# Nanobody variants against UPF0102 protein NCTC12388_03338

The target was the bacterial UPF0102 protein NCTC12388_03338.

Target sequence: MTQEKGRVAEEKALAYLTKQRLKLVMKNYHCRFGEIDLIMNDSNYLVFIEVRSRASNQFGGGISSVTYTKRQKILKTAGCFLLEHQKYNQFALRFDVVSIDGKSASISWIKDAFGTDY

Starting nanobody, numbered sequentially along the chain: QLQLVESGGGLVQPGGSLRLSCEASGFDLSKNLAGWYRQAPGKQRELVAEINSSGSTDMADSVKGRFTISRDNAKNTVYLQMNSLRPEDTAIYYCAAIVRIPGPHRAYWGKGTPVTVSS

This is the structural model for those sequences.
Amino acid sequence: MTQEKGRVAEEKALAYLTKQRLKLVMKNYHCRFGEIDLIMNDSNYLVFIEVRSRASNQFGGGISSVTYTKRQKILKTAGCFLLEHQKYNQFALRFDVVSIDGKSASISWIKDAFGTDY
Amino acid sequence: QLQLVESGGGLVQPGGSLRLSCEASGFDLSKNLAGWYRQAPGKQRELVAEINSSGSTDMADSVKGRFTISRDNAKNTVYLQMNSLRPEDTAIYYCAAIVRIPGPHRAYWGKGTPVTVSS
Repeated sequence: MTQEKGRVAEEKALAYLTKQRLKLVMKNYHCRFGEIDLIMNDSNYLVFIEVRSRASNQFGGGISSVTYTKRQKILKTAGCFLLEHQKYNQFALRFDVVSIDGKSASISWIKDAFGTDY
Repeated sequence: QLQLVESGGGLVQPGGSLRLSCEASGFDLSKNLAGWYRQAPGKQRELVAEINSSGSTDMADSVKGRFTISRDNAKNTVYLQMNSLRPEDTAIYYCAAIVRIPGPHRAYWGKGTPVTVSS
């Protein structure tokens, strides 16, 4: 049930970002530290994307909508991915948030939403 | 220029100890996820230990109880203390960090320091 709603939001985010010319690298990547919803290539960037589905736009985008603990898990999981896929060692890395309003279906894409120094 | 420089590797007998050092230049290691990785001959690179900005650590199961990761913020250095060394610990050990620079984040890897455990 929760998994079904998450899958729908992720598919909407993937479709949106593909239209923005990002290329899919991997969906639903997991390691022992956590998971990353979408990993995509945006020109010279390898982009790790957290997808959120919200009933309203009360939280806005960016830093306040992804907790410190979640950010740390995403960073560790990205490290796992890079270890397994060393061809990306020279890429610039970016951590984005895509928020999808469940009522309006509007999409908010926050590039470079968080990093190692938050 | 951003660098990670490893040192402290060498030849050691089984049961011995080594301390590896990784000194960072051009960024503050204390604000970043940093860790030690190793690659044995003919094998894929694997995580050994990591330390995050809060000082929280994680160790590979194969080294728990024998290895310890630590950080000295004044020296901008991360350490790997390796005790009770075994022949299977033989590898090139790499330091790595995911770092925010002006602009994008990047993964940085040191050149590696070889460790050989043999009698």

All structures and binding changes described here were predicted by computation, and none was measured.

## Binder positions 32, 33 and 105

Variant 1 made two replacements in the binder, asparagine 32 to serine in CDR1 and histidine 105 to tryptophan in CDR3. Asn32 had hydrogen-bonded to target Thr116. His105 had rested against target Leu93, Phe95, Gly115 and Thr116, with hydrogen bonds to the backbones of Leu93 and Thr116. The modelled interaction got stronger, and the variant became the baseline.

Ser32 only grazed target Tyr118. Trp105 kept the backbone pairing with Leu93, spread across target Leu75, Leu93, Phe95, Phe114 and Tyr118, and bonded to the Phe114 backbone. The larger ring may have covered more nonpolar surface, or the small serine may have eased crowding, but this variant could not separate the two effects.

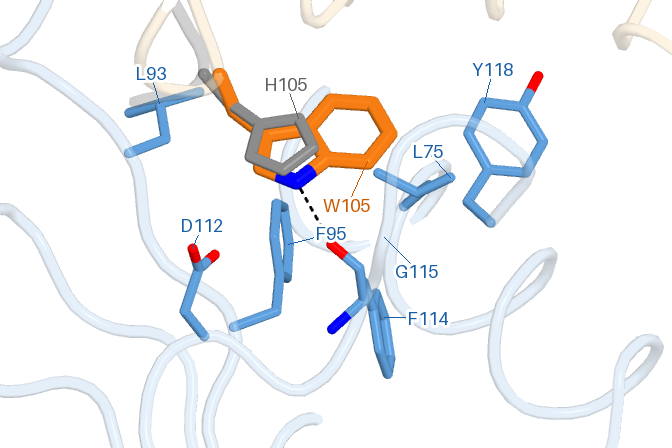
Histidine 105 to tryptophan, with the old side chain gray, the new one orange, and target residues including Leu75, Leu93, Phe95 and Phe114 blue. Each close-up shows one of several predicted models, with close polar atoms joined by dashes; the text goes by what most predictions agree on, which may be fewer bonds.

Variant 2 changed leucine 33 to arginine in CDR1, where the leucine had lain against Leu75 and Lys76 on a target helix. It was predicted to bind far more weakly than the baseline. Arg33 hydrogen-bonded to target Gln72 and the Thr116 backbone, but the binder shifted position and its Asn52 lost a bond to Gln72. A long, positive side chain probably fitted poorly beside a leucine and a lysine.

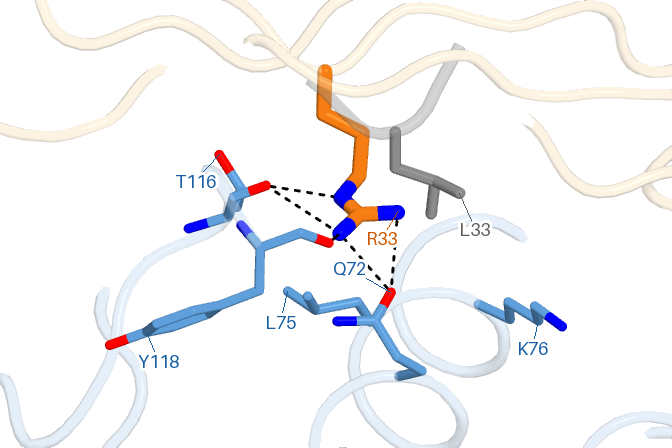
Leucine 33 to arginine, with target Gln72, Leu75, Lys76 and Thr116.

Variant 3 took tryptophan 105 to tyrosine, replacing the ring that spanned the target's nonpolar patch around Leu93 and Phe95. The replacement was expected to hurt and was not kept. Tyr105 held on to those two residues and bonded to the target Thr116 backbone, but no longer reached Leu75, Phe114 or Tyr118. Its contacts resembled those of the original histidine, so the cost may have lain in how the ring and its hydroxyl fitted.

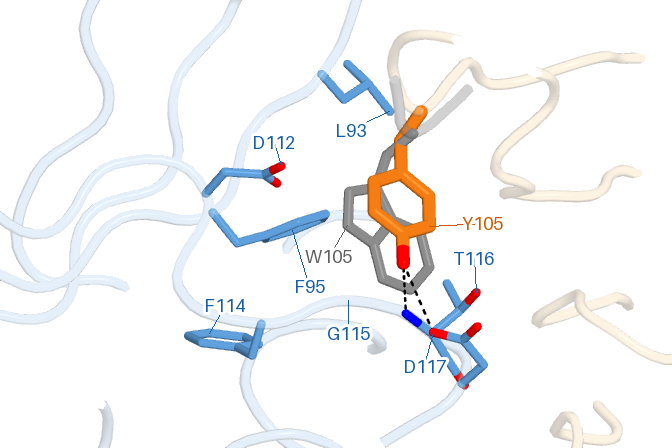
Tryptophan 105 to tyrosine, with target Leu93, Phe95, Phe114, Gly115 and Thr116.

In variant 4, leucine 33 to aspartate put an acid where the binder met target Leu75 and Lys76. The modelled interaction got weaker, and Leu33 stayed. Asp33 made only faint contact with target Gln72 and Leu75 and formed no salt bridge with Lys76. Since both charges had fared worse than leucine, the position appeared to need nonpolar contact with the helix.

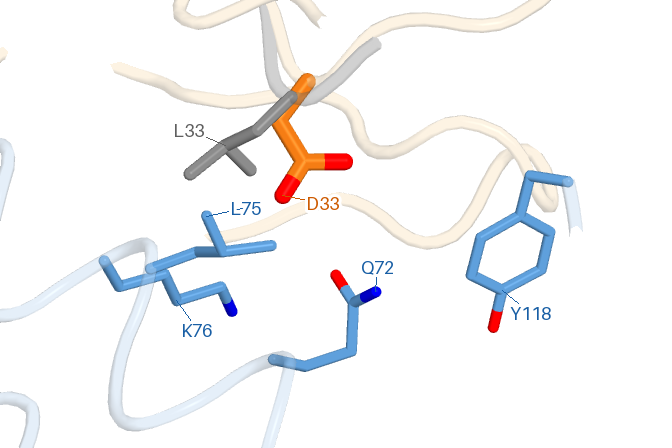
Leucine 33 to aspartate, with target Gln72, Leu75 and Lys76.

## Around target Leu75, Lys76 and Tyr118

Variant 5 changed isoleucine 98 to threonine in CDR3, at a residue that had leaned on target Leu75. This was expected to hurt badly, and the baseline stood. The complex could not be modelled reliably, leaving the new contacts unknown. Threonine branches like isoleucine but is smaller and polar, so it may have left a gap or buried a hydroxyl without a partner.

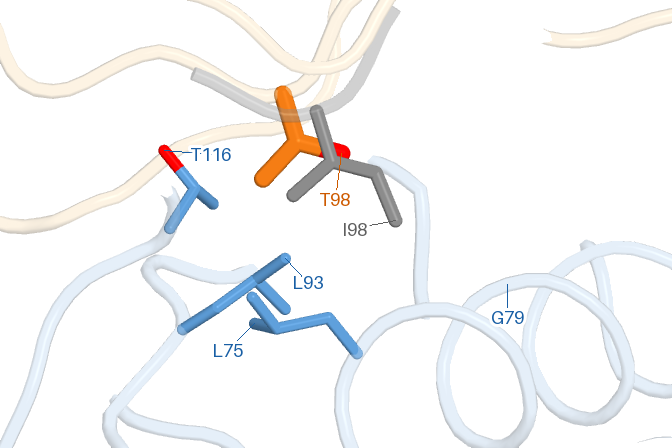
Isoleucine 98 to threonine, with target Leu75, Gly79, Leu93 and Thr116.

Variant 6 carried aspartate 58 to leucine in CDR2. The aspartate had touched target Phe33 and formed a salt bridge with target Lys76. Predicted binding was far weaker, with no dependable placement of the binder, and Asp58 was retained. Leucine could in principle sit against an aromatic ring, but it cannot pair with a lysine's charge, which was the likely loss.

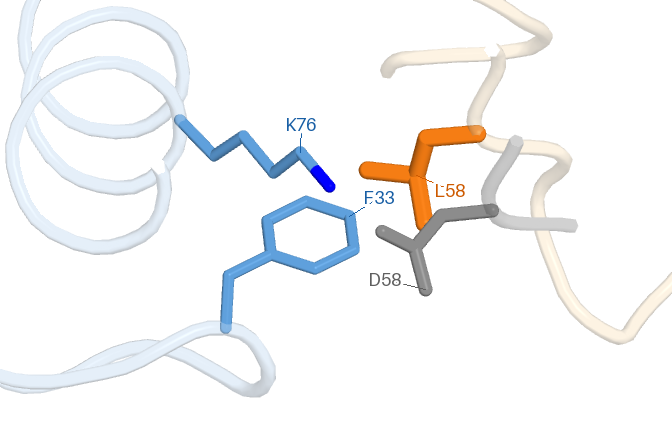
Aspartate 58 to leucine, with target Phe33 and Lys76.

Variant 7 combined serine 32 to arginine with tryptophan 105 to tyrosine. The serine had just brushed target Tyr118, while the tryptophan had covered the patch around target Leu93 and Phe95. The pair was predicted to bind much more weakly and was dropped. No trustworthy structure emerged. The tyrosine alone had cost less, which suggested that the arginine added to the damage.

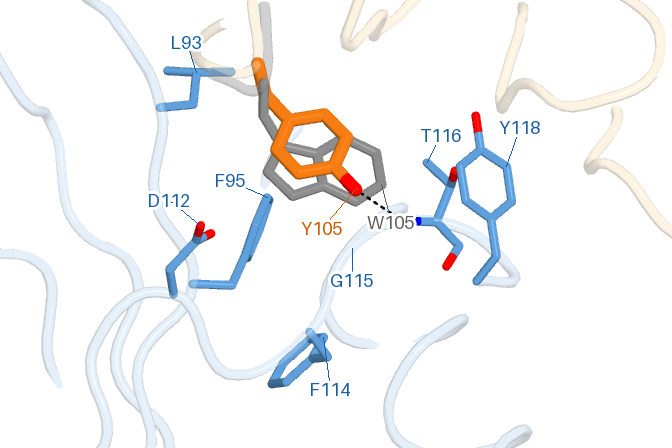
Tryptophan 105 to tyrosine in variant 7, with target Leu93, Phe95, Phe114 and Tyr118.

Variant 8 made serine 32 to arginine alone, at the same light contact with target Tyr118. The modelled interaction again got far weaker, the binder's placement was uncertain, and Ser32 remained. The arginine was therefore enough for a large loss even with Trp105 present. The position may have had little room for a long, charged side chain, however little the serine touched.

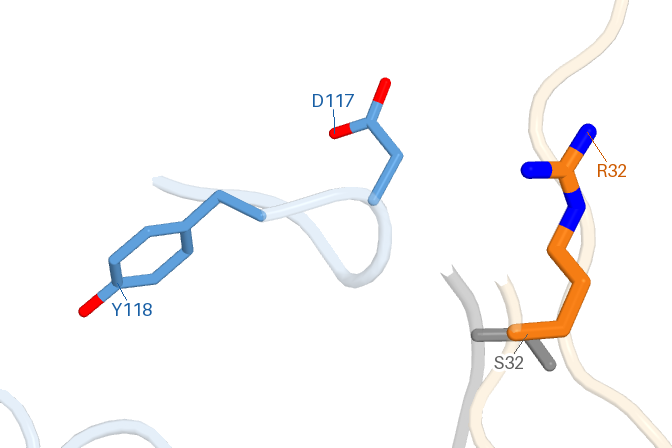
Serine 32 to arginine, with target Asp117 and Tyr118.

## The target loops at Phe33, Gln90 and Asp112

Variant 9 paired aspartate 58 to tryptophan with arginine 106 to isoleucine. Asp58 had engaged target Phe33 and Lys76, and Arg106 in CDR3 had hydrogen-bonded to the backbone of target Gln90. Together the replacements were expected to hurt greatly, and neither was carried forward. Trp58 still met Phe33 but made no salt bridge, while Ile106 only skimmed target Phe91, Ala92 and Leu93. Each removed a polar link, so either could have been responsible.

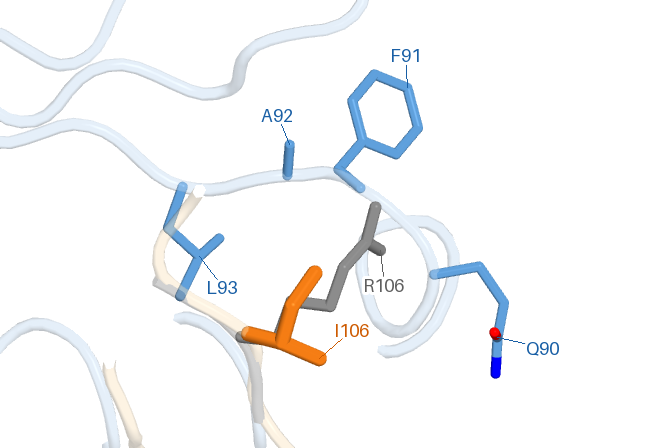
Arginine 106 to isoleucine, with target Gln90, Phe91, Ala92 and Leu93.

Variant 10 changed only arginine 106 to serine, at the residue bonded to the target Gln90 backbone. It was predicted to bind far more weakly and was set aside. The structure was too uncertain to interpret. Serine can form hydrogen bonds, but it probably lacked the reach to stand in for arginine at this loop.

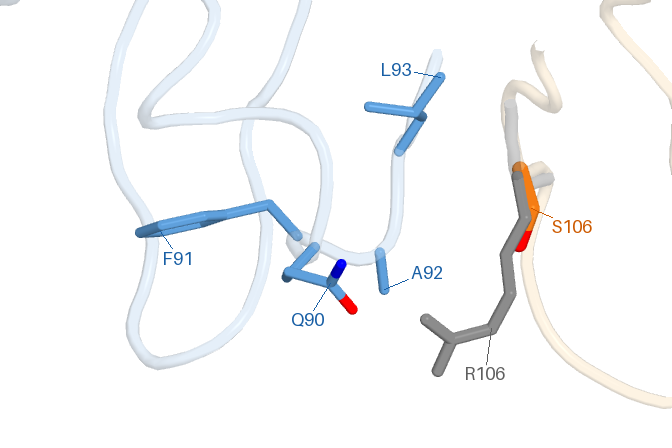
Arginine 106 to serine, with target Gln90, Phe91, Ala92 and Leu93.

Variant 11 brought together serine 54 to asparagine in CDR2 and arginine 100 to leucine in CDR3. Ser54 had hydrogen-bonded to target Tyr68. Arg100 had formed a salt bridge with target Asp112 and a bond to the Phe114 backbone. The modelled interaction got much weaker, no reliable arrangement was found, and the baseline was unchanged. Removing a positive charge beside an acidic loop was a plausible cause, although neither replacement was tested alone.

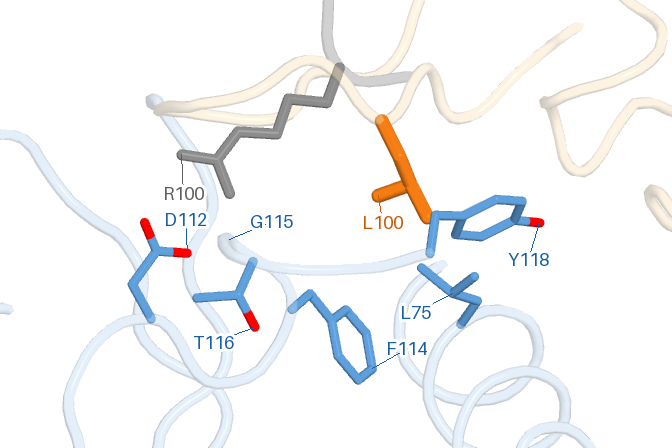
Arginine 100 to leucine, with target Asp112, Phe114, Thr116 and Tyr118.

Variant 12 took aspartate 58 to threonine, again at the contact with target Phe33 and Lys76. This was expected to hurt, though less than leucine had, and the aspartate stayed. Thr58 kept the Phe33 contact and hydrogen-bonded to Lys76. A neutral bond seemed to make up for only part of the salt bridge, which fitted the order of aspartate, then threonine, then leucine.

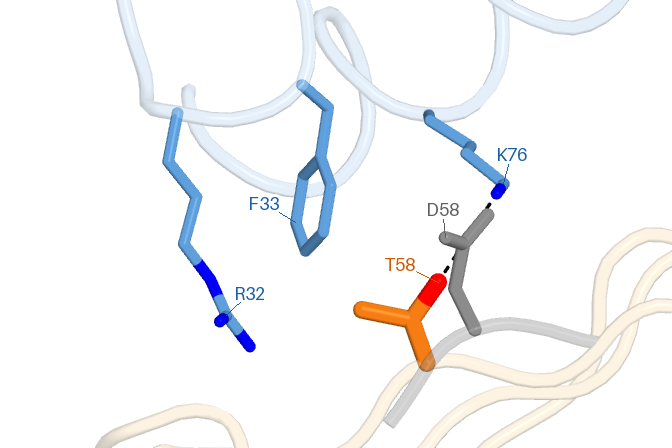
Aspartate 58 to threonine, with target Arg32, Phe33 and Lys76.

Variant 13 joined serine 32 to tryptophan with aspartate 58 to glutamine. The serine had sat at the edge of target Tyr118, and the aspartate against target Phe33 and Lys76. Predicted binding became far weaker, so both replacements were discarded. Trp32 made only glancing contact with target Thr116 and Tyr118, and Gln58 touched Phe33 without engaging Lys76. Bulk at 32 and lost charge at 58 both matched earlier results, but their shares were unknown.

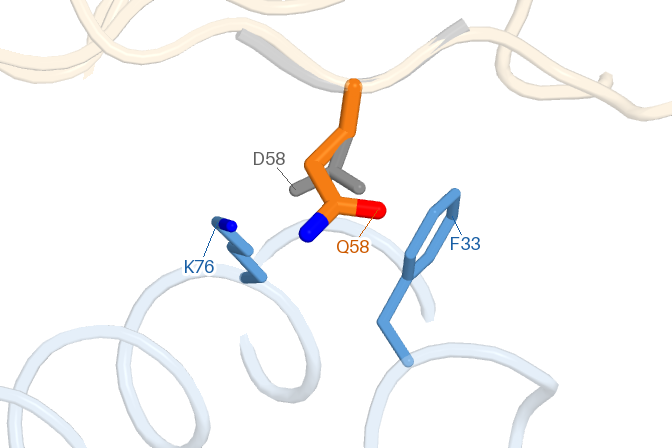
Aspartate 58 to glutamine, with target Phe33 and Lys76.

## CDR2 and the target's C-terminal loop

Variant 14 changed methionine 59 to aspartate in CDR2, where the methionine had made slight contact with target Arg32. It was predicted to bind more tightly and became the baseline, now carrying Ser32, Asp59 and Trp105. Asp59 likewise only grazed Arg32. Binder Glu50 gained contact with target Lys76, while binder Arg100 and Trp105 lost their bonds to the target Phe114 backbone. These contacts did not explain the gain, though longer-range attraction between the new acid and target Arg32 may have contributed.

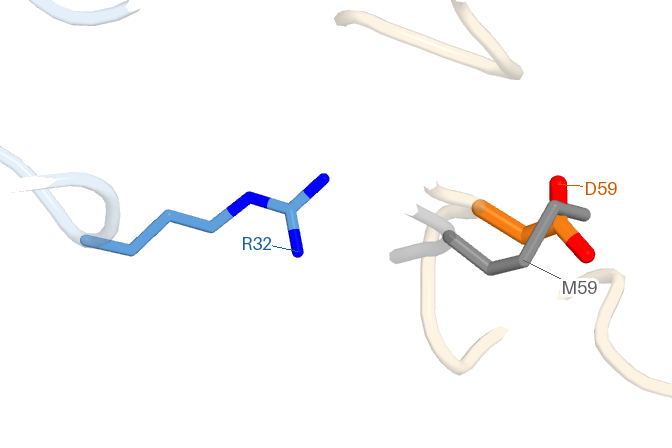
Methionine 59 to aspartate, with target Arg32.

In variant 15, serine 53 to isoleucine enlarged a CDR2 residue that had scarcely reached target Tyr68. The modelled interaction got weaker, and Ser53 was kept. Ile53 lay against target Tyr118 and bonded to it through its own backbone, but neighbouring binder Asn52 lost its hydrogen bond to target Gln72. The branched side chain may have disturbed the loop enough to outweigh its added contact.

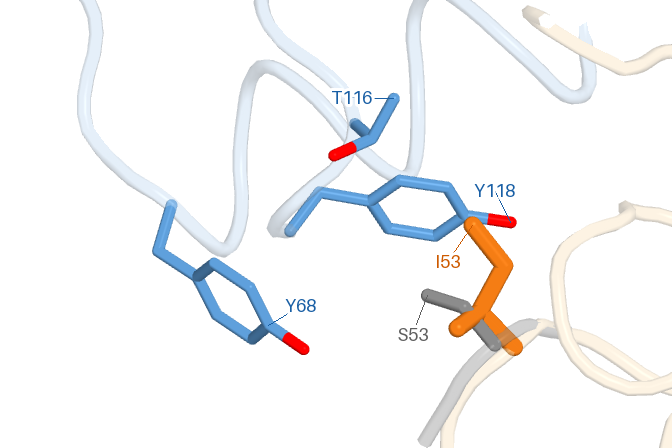
Serine 53 to isoleucine, with target Tyr68, Thr116 and Tyr118.

Variant 16 changed tryptophan 105 to histidine, the starting residue. The tryptophan had been touching target Leu75, Leu93, Phe95, Phe114 and Tyr118. The replacement was expected to help, and this variant became the baseline. His105 kept the backbone pairing with Leu93, lay against target Leu93, Phe95, Gly115 and Thr116, and hydrogen-bonded to both the backbone and side chain of Thr116. Binder Lys31 and Ser53 also gained bonds to Thr116, and binder Ile98 reached target Leu82.

The compact, polar ring probably allowed a fuller network around Thr116 than tryptophan or tyrosine did. This hinted that Ser32 had driven the gain in variant 1, although position 59 had changed in between.

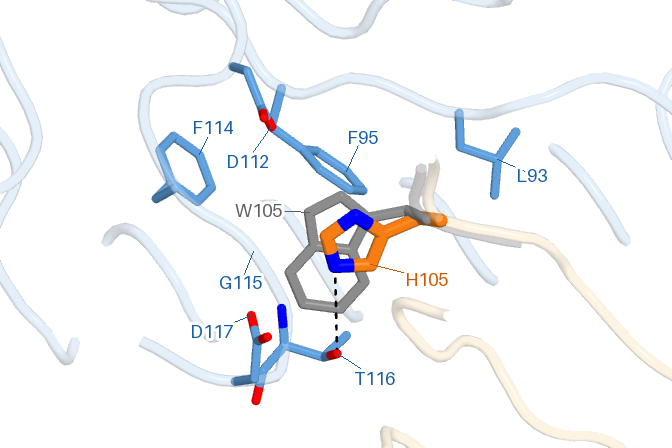
Tryptophan 105 to histidine, with target Leu93, Phe95, Gly115 and Thr116.

Variant 17, serine 54 to glycine, removed the side chain of a residue that had hydrogen-bonded to target Tyr68. Predicted binding was about the same, and the baseline kept Ser54. Gly54 sat loosely by target Tyr68 and Tyr118, and binder Arg100 lost a bond to Tyr118. These hydrogen bonds apparently added little, or glycine's flexibility offset their loss.

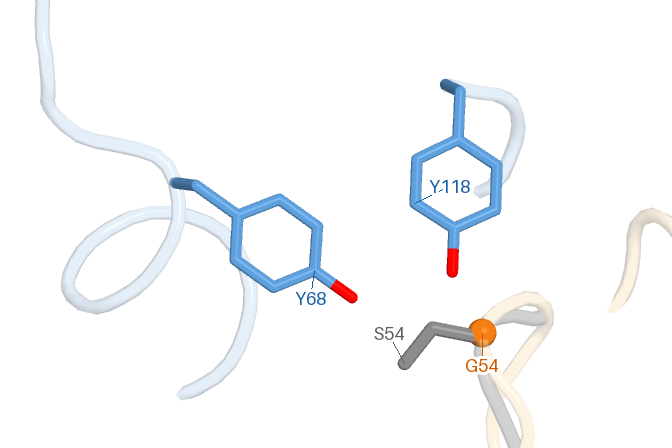
Serine 54 to glycine, with target Tyr68 and Tyr118.

## The interface as a whole

The best design was variant 16, which was predicted to bind far more tightly than the start and had a confidently modelled interface. Its net replacements were asparagine 32 to serine and methionine 59 to aspartate.

Final sequence: QLQLVESGGGLVQPGGSLRLSCEASGFDLSKSLAGWYRQAPGKQRELVAEINSSGSTDDADSVKGRFTISRDNAKNTVYLQMNSLRPEDTAIYYCAAIVRIPGPHRAYWGKGTPVTVSS

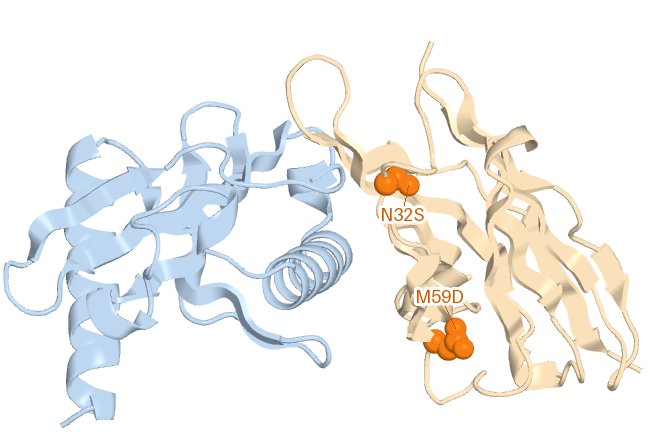
The whole final complex, with the target pale blue, the binder pale orange, and the changed side chains Ser32 and Asp59 as orange spheres.

The predictions favored a binder with nonpolar side chains against the target helix, Leu33 at Leu75 and Lys76 and Ile98 near Leu75 or Leu82. Around these they favored well-placed charges: Asp58 paired with target Lys76, Asp59 near target Arg32, and the long Arg106 reaching the target Gln90 backbone. Binder Arg100, which finally bridged target Asp112 and Asp117, also looked worth keeping, though it was never replaced alone.

Near the target's C-terminal loop, the predictions favored compact, polar residues, with serine at binder positions 32 and 53 and histidine at 105, where it linked the target's Leu93 strand to Thr116. Position 54 accepted serine or glycine. The changes to avoid were either charge at 33, a smaller polar residue at 98, loss of the acid at 58, a short side chain at 106, tyrosine at 105, and bulk at 32 or 53.